The target is a LysR family transcriptional regulator from Sphingobium fluviale.

Target sequence: MINAGRKRISRVNVRTFDIGKFDLNLLRALHMLLRERNVTRAANELHVTQQAMSGSLKRLRQHFDDPLFIRVGQHLEPTPMVLIFIES

Starting nanobody, numbered sequentially along the chain: DVQLVESGGGLVNPGGSLRLSCAASGRTFDRYLYGWFRQAPGKEREFVVAIYRDIKTKDAVSLEGRFTISRDNAKNTVYLQINSLRPEDTAVYYCASISPLNLGYEYPASTFDYWGQGTLVTVSS

The predicted pose of the binder on its target:
Amino acid sequence: MINAGRKRISRVNVRTFDIGKFDLNLLRALHMLLRERNVTRAANELHVTQQAMSGSLKRLRQHFDDPLFIRVGQHLEPTPMVLIFIES
Amino acid sequence: DVQLVESGGGLVNPGGSLRLSCAASGRTFDRYLYGWFRQAPGKEREFVVAIYRDIKTKDAVSLEGRFTISRDNAKNTVYLQINSLRPEDTAVYYCASISPLNLGYEYPASTFDYWGQGTLVTVSS
């Protein structure tokens, strides 16, 4: 969380802050949402509440500027953005 | 800053079909999710179906697949095809949109930001 003492370099600081903290927890959430295709099951697998998983999805959406998943019936359908990111 | 105008409502016989249109104006039609809701007399608005780009939801299970959403990007228009109409389908049908960044897990009406004025569908009994 805290990167106190880092010099201000506008683009680099924003990328470093987002990437470092973002990758660990949010990548787990993204992977589990893709595997389970269901918010409740993904939350259960990571031992978090459904509210916490929904919060992670909201942060992921802000990062990618994309909904990432759309609910279709009882399942989540990933957007092309998720598929592109996973292949890279 | 999306404006939505529904059209195509009217009186139909049971078993009939109807296509509703939702003309969207404003910027970036392709960046919003569009949904159809309906409100029967004395009932709360209920979700029918939604679309985001090429991804279509299925209609609610109680609607038995009779409601299908589509869109035409060249016309900035979203459509609702309603088949096998029943008297209980009588309602005001609303088009609504939401930024994908604000999309929740469910599709409650309270999360949608922009709404049309509605178009009335009446199915004779």

Every structure and effect described here comes from a computer prediction of the interface, not from a measurement.

The first mutant carries L103R in the nanobody's CDR3, and its predicted binding is weaker than that of the starting design, which is the reference until a mutant improves on it. L103 makes a backbone hydrogen bond to target R61, whereas the mutant has no reliable placement on the target. Arginine keeps the same backbone, so the trouble may be a positive side chain arriving beside another.

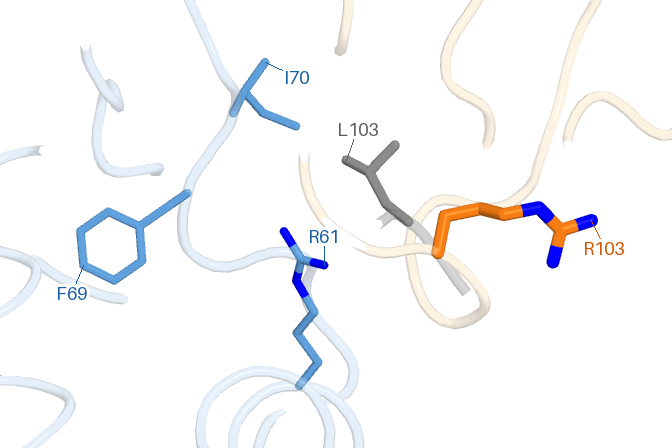
L103R is shown near target R61, F69 and I70, with the old side chain in gray, the new one in orange and target residues in blue. Throughout, dashed lines are the polar contacts of just the one model drawn; the description keeps to bonds found in a majority of the models.

Pairing P100I with Y107N, both in CDR3, is predicted to destabilize the complex severely. P100 rests against target P67, and Y107 hydrogen-bonds to the backbone of target R71. With both replaced, the binding mode becomes uncertain. Isoleucine may loosen the loop and asparagine may be too short for that bond, but their effects cannot be separated here.

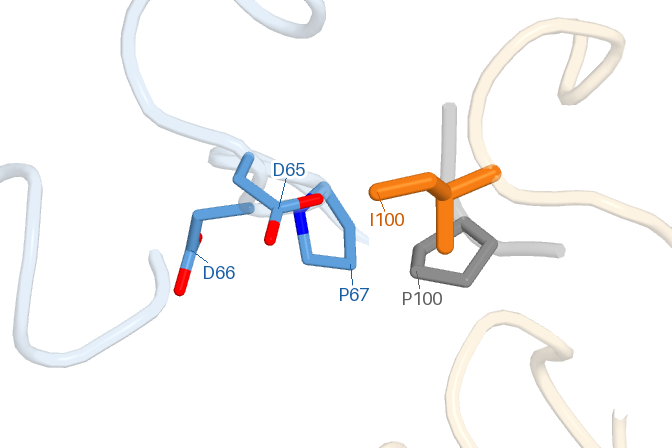
P100I is shown with target D65, D66 and P67.

With L101F and Y107F together, predicted binding is much weaker. L101 lies against target R61 and D65 in the reference, but the mutant yields no trustworthy contacts. Phenylalanine adds bulk at 101 and removes the hydroxyl at 107 that probably bonds to the backbone of target R71. Either could be responsible.

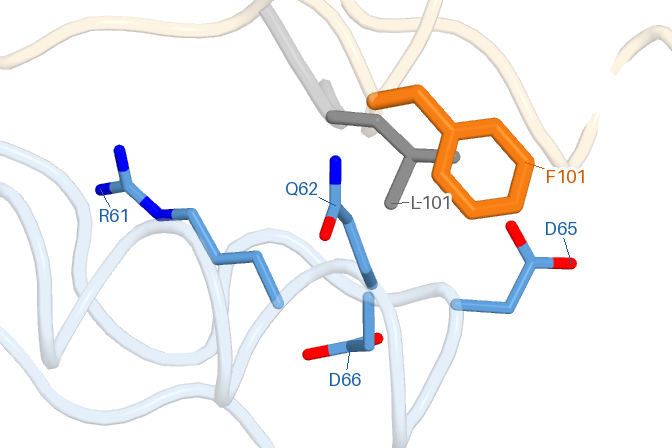
L101F appears beside target R61, Q62, D65 and D66.

The combination of Y107P and A109S also gives far weaker predicted binding. The nanobody no longer docks convincingly. Proline cannot supply tyrosine's hydrogen bond to target R71 and may distort CDR3, while A109 has no lasting target contact to lose.

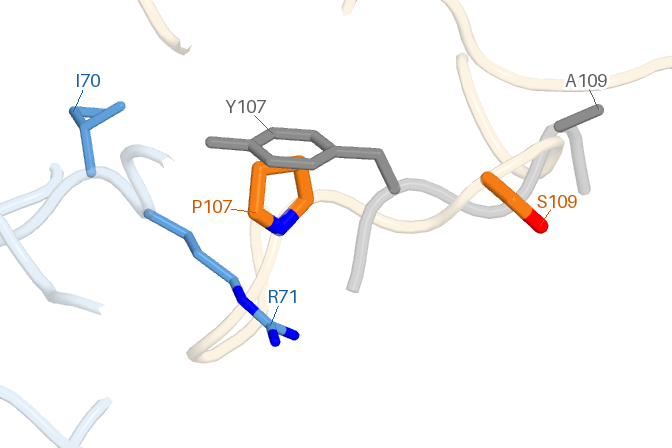
Y107P and A109S are laid onto the reference pose, with target I70 and R71.

In CDR2, Y52N is predicted to destabilize the complex greatly. The tyrosine covers target P67, I70 and T79, a largely nonpolar patch, and without it no dependable arrangement emerges. A small, polar asparagine is probably a poor substitute for that broad ring.

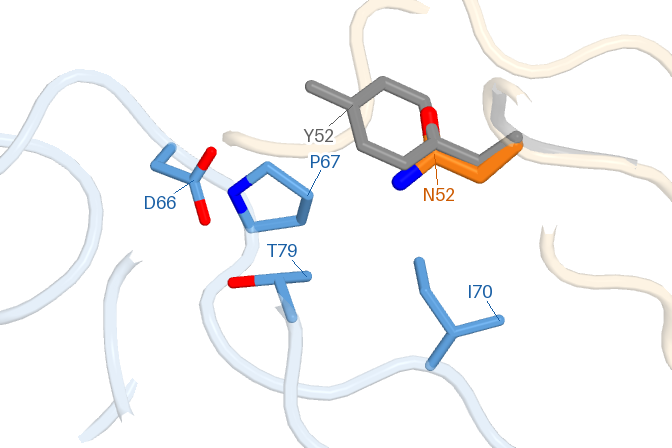
Y52N is overlaid on the reference pose near target D66, P67, I70 and T79.

A109S on its own leaves predicted binding about the same, and it is not kept. Neither alanine nor serine consistently reaches the target. This points to Y107P as the damaging half of the earlier pair.

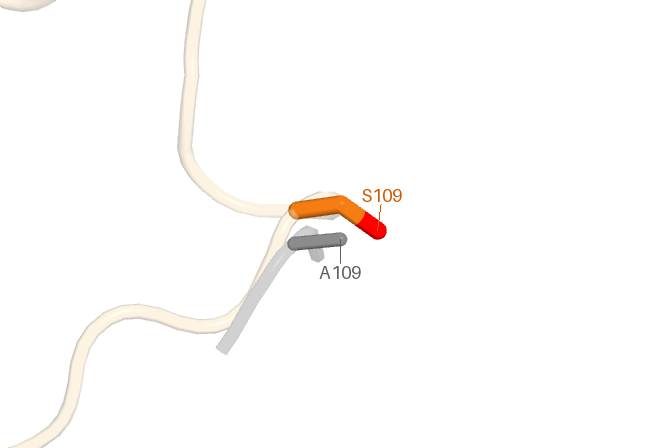
A109S is shown with no target residue close enough to draw.

Predicted binding falls sharply with E106L in CDR3. E106 forms a salt bridge with target R71, and the leucine mutant cannot be placed with confidence. Leucine is similar in size but uncharged, which suggests that the charge pairing is what matters.

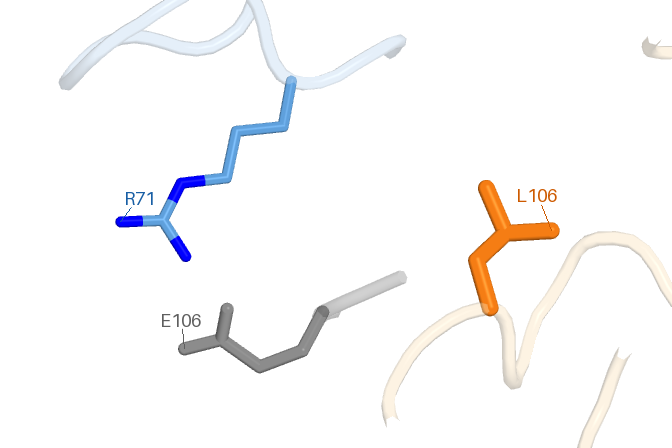
E106L is laid onto the reference pose beside target R71.

Replacing a CDR2 lysine, K58S, makes no appreciable difference to predicted binding, so the reference stands. The nanobody's K58 only grazes target V72, and serine makes no regular contact. So slight a touch appears to be dispensable.

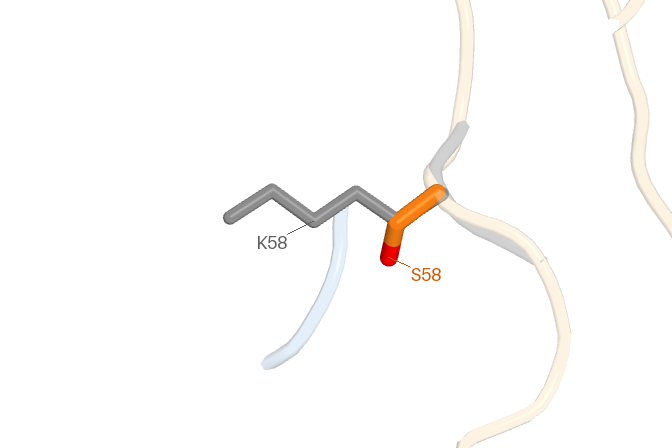
K58S is shown with the old binder laid onto the new pose and no target residue near enough to draw.

The Y52E mutant has much weaker predicted binding. The ring that lay over target P67, I70 and T79 is gone, and the complex is again poorly defined. Glutamate may also be repelled by nearby target D66, but neutral asparagine fares badly too, so loss of the aromatic surface is the simpler inference.

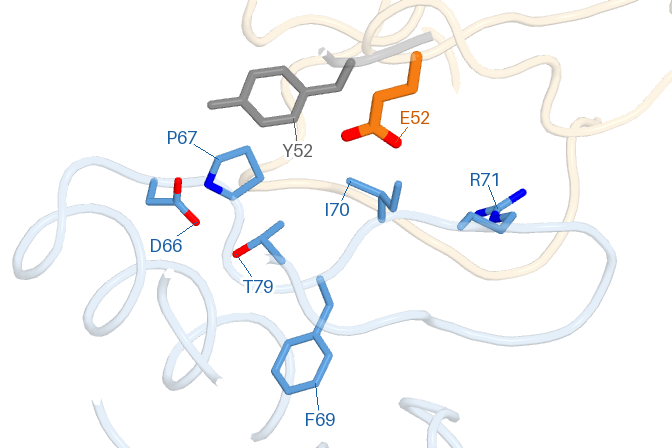
Y52E is shown among target D66, P67, F69, I70, R71 and T79.

Together, L101W and L103R are predicted to destabilize the complex heavily. The two leucines meet the target around R61 and D65, and no credible docking survives their replacement. The loss is greater than with L103R alone, suggesting that the bulky tryptophan adds a penalty of its own.

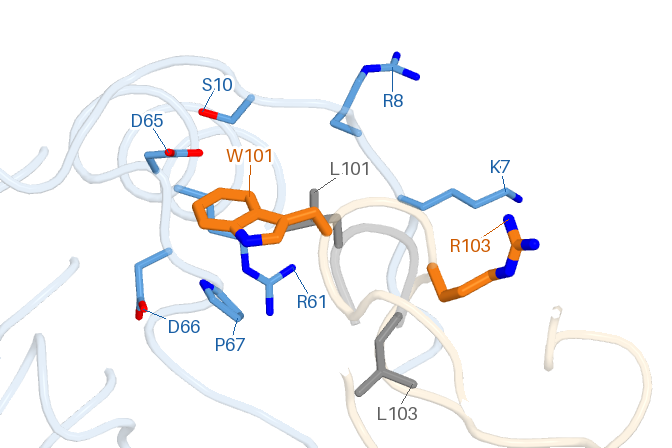
L101W and L103R appear with target residues including R8, R61, D65, D66 and P67.

L103P weakens predicted binding. The reference's backbone hydrogen bond to target R61 gives way to an unresolved interface. Proline restricts backbone geometry, so it and arginine may each, by different means, disturb the way this part of CDR3 meets the target.

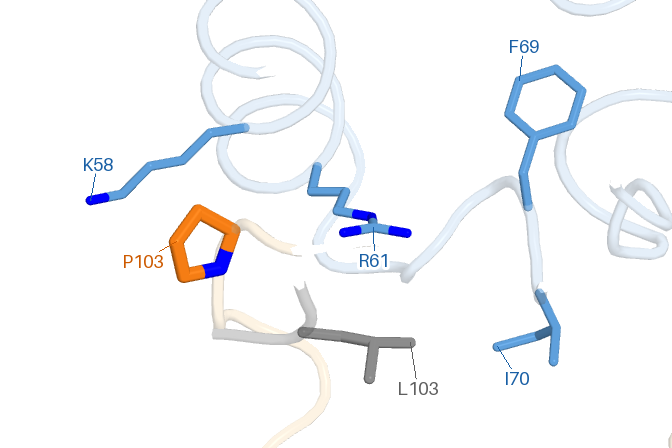
L103P is superimposed on the reference pose near target K58, R61, F69 and I70.

In CDR1, L33F is predicted to stabilize the complex, and this mutant becomes the reference. Leucine scarcely reaches target I70, while phenylalanine sits firmly against it. The larger ring probably fills spare room beside a hydrophobic strand residue that the nanobody's Y52 and I55 already contact.

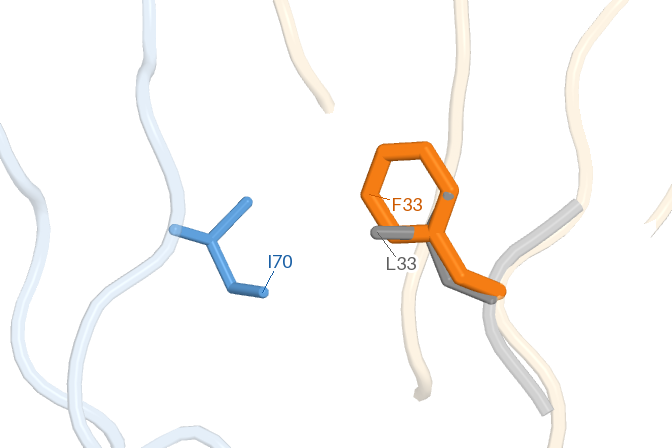
L33F is shown next to target I70.

Adding T28P and Y105N makes predicted binding stronger, and both join F33 in the reference. Position 28, in CDR1, has no persistent target contact before or after. In CDR3, Y105 leans on target V39 and makes a backbone hydrogen bond to target R71, while N105 only brushes target V39, Q50 and R71 in this model. The contacts do not explain the gain. Proline might stiffen CDR1, but neither replacement is tested alone.

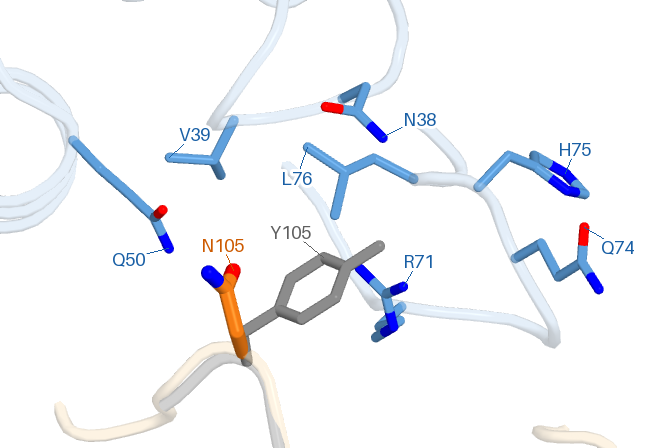
Y105N is shown with surrounding target residues, including V39, Q50 and R71.

Against this reference, P100V has weaker predicted binding and is dropped. Valine still meets target P67, as proline does, but the neighboring nanobody residue L101 loses its contact with target D66. Proline may therefore help by holding the loop in a shape that positions its neighbor.

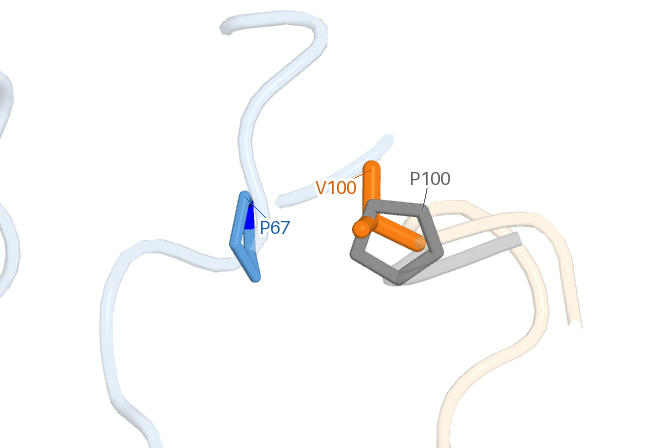
P100V appears beside target P67.

The CDR3 replacement S99D strengthens predicted binding and is carried into the reference. Neither side chain keeps up a contact with the target, so there is no direct explanation. Aspartate could influence the loop's shape or the electrostatics at longer range, though both ideas are conjecture.

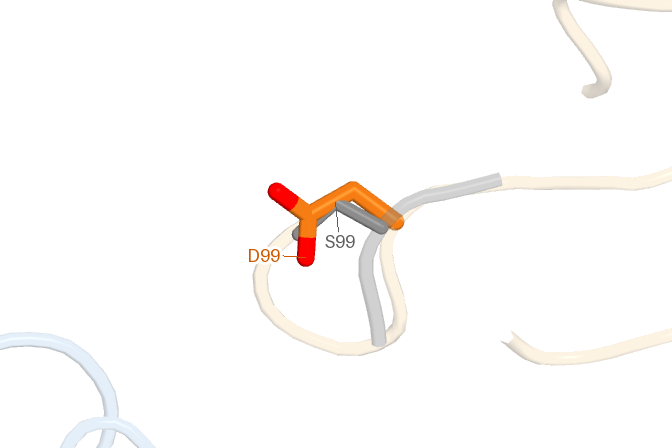
S99D is shown without target residues, as none lies close enough.

T57R, in CDR2, is predicted to destabilize the complex by a wide margin. Threonine lightly touches target I70, R71 and V72, whereas the arginine mutant has no clear bound position. A long, positive side chain may crowd this strand or be repelled by target R71.

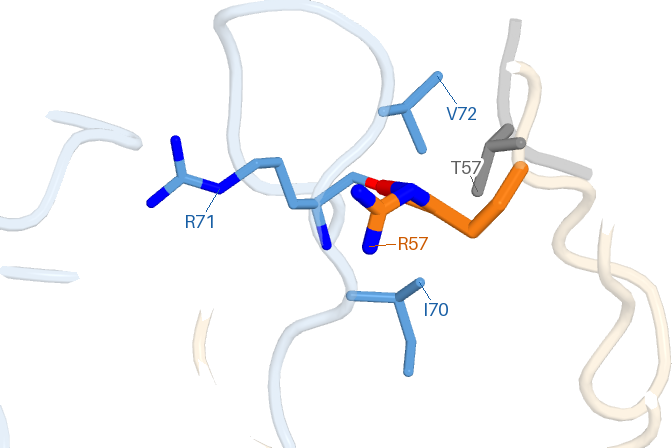
T57R is shown alongside target I70, R71 and V72.

Combining L101Y with N105I leaves predicted binding far weaker. L101 nestles among target R61, D65, D66 and P67, while tyrosine keeps only D65 of these, adding a hydrogen bond to it. N105, which in the current reference makes a backbone hydrogen bond to target R71, becomes an isoleucine that merely skims target L57, R61 and R71. Elsewhere, nanobody Y52 gains a hydrogen bond to target D66 and contact with target T79, and nanobody K58 settles against target V72. These gains apparently fail to offset the losses, and neither replacement can be singled out.

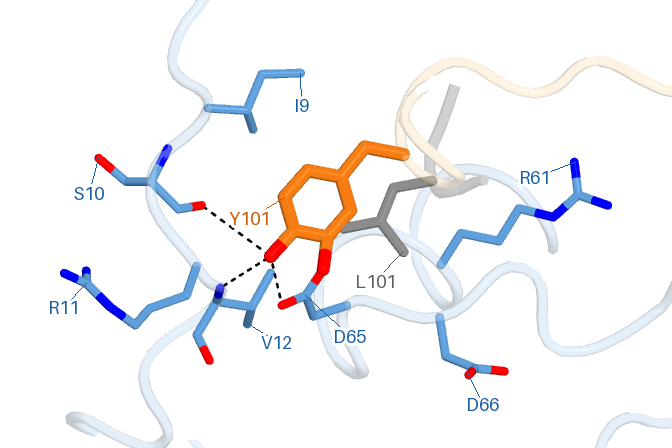
L101Y is shown with the old binder laid onto the new pose, near target residues including R11, R61, D65 and D66.

The best design carries T28P, L33F, S99D and Y105N. Its interface is modelled with confidence, and its predicted binding is much stronger than that of the starting nanobody.

Final sequence: DVQLVESGGGLVNPGGSLRLSCAASGRPFDRYFYGWFRQAPGKEREFVVAIYRDIKTKDAVSLEGRFTISRDNAKNTVYLQINSLRPEDTAVYYCASIDPLNLGNEYPASTFDYWGQGTLVTVSS

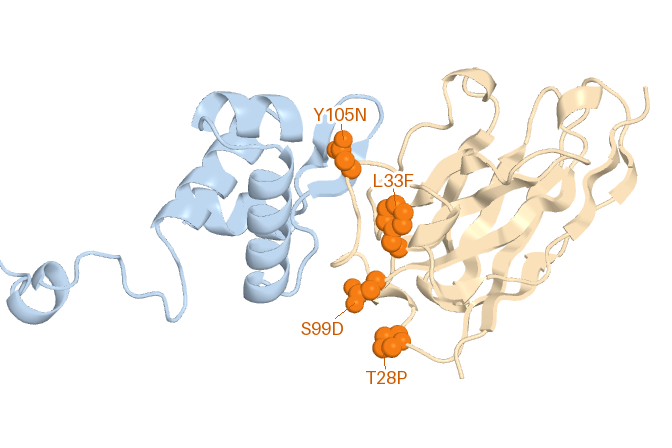
The final complex is shown with the target in pale blue, the nanobody in pale orange and the side chains that differ from the start as orange spheres.

For this target, the predictions favor a binder that covers the patch around target P67 and I70 with nonpolar side chains: aromatic rings at 33 and 52, supported by I55 and P100. Beside that patch, they favor an acid at 106 to pair with target R71 and a tyrosine at 107 to bond to its backbone. L101 and L103 hold CDR3 against the surface around target R61, and the binder's R31, never varied, forms a salt bridge with target D65. Aspartate at 99 and the P28 and N105 pair are favored too, for reasons the contacts leave open.

The predictions argue against trading the ring at 52 for a smaller polar side chain, removing the charge at 106, or putting arginine at 57 or 103, close to the target's own arginines. Proline is best kept at 100 and avoided at 103. Every mutant that replaces Y107 or puts an aromatic ring at 101 is predicted to bind far more weakly, although each also carries a second replacement.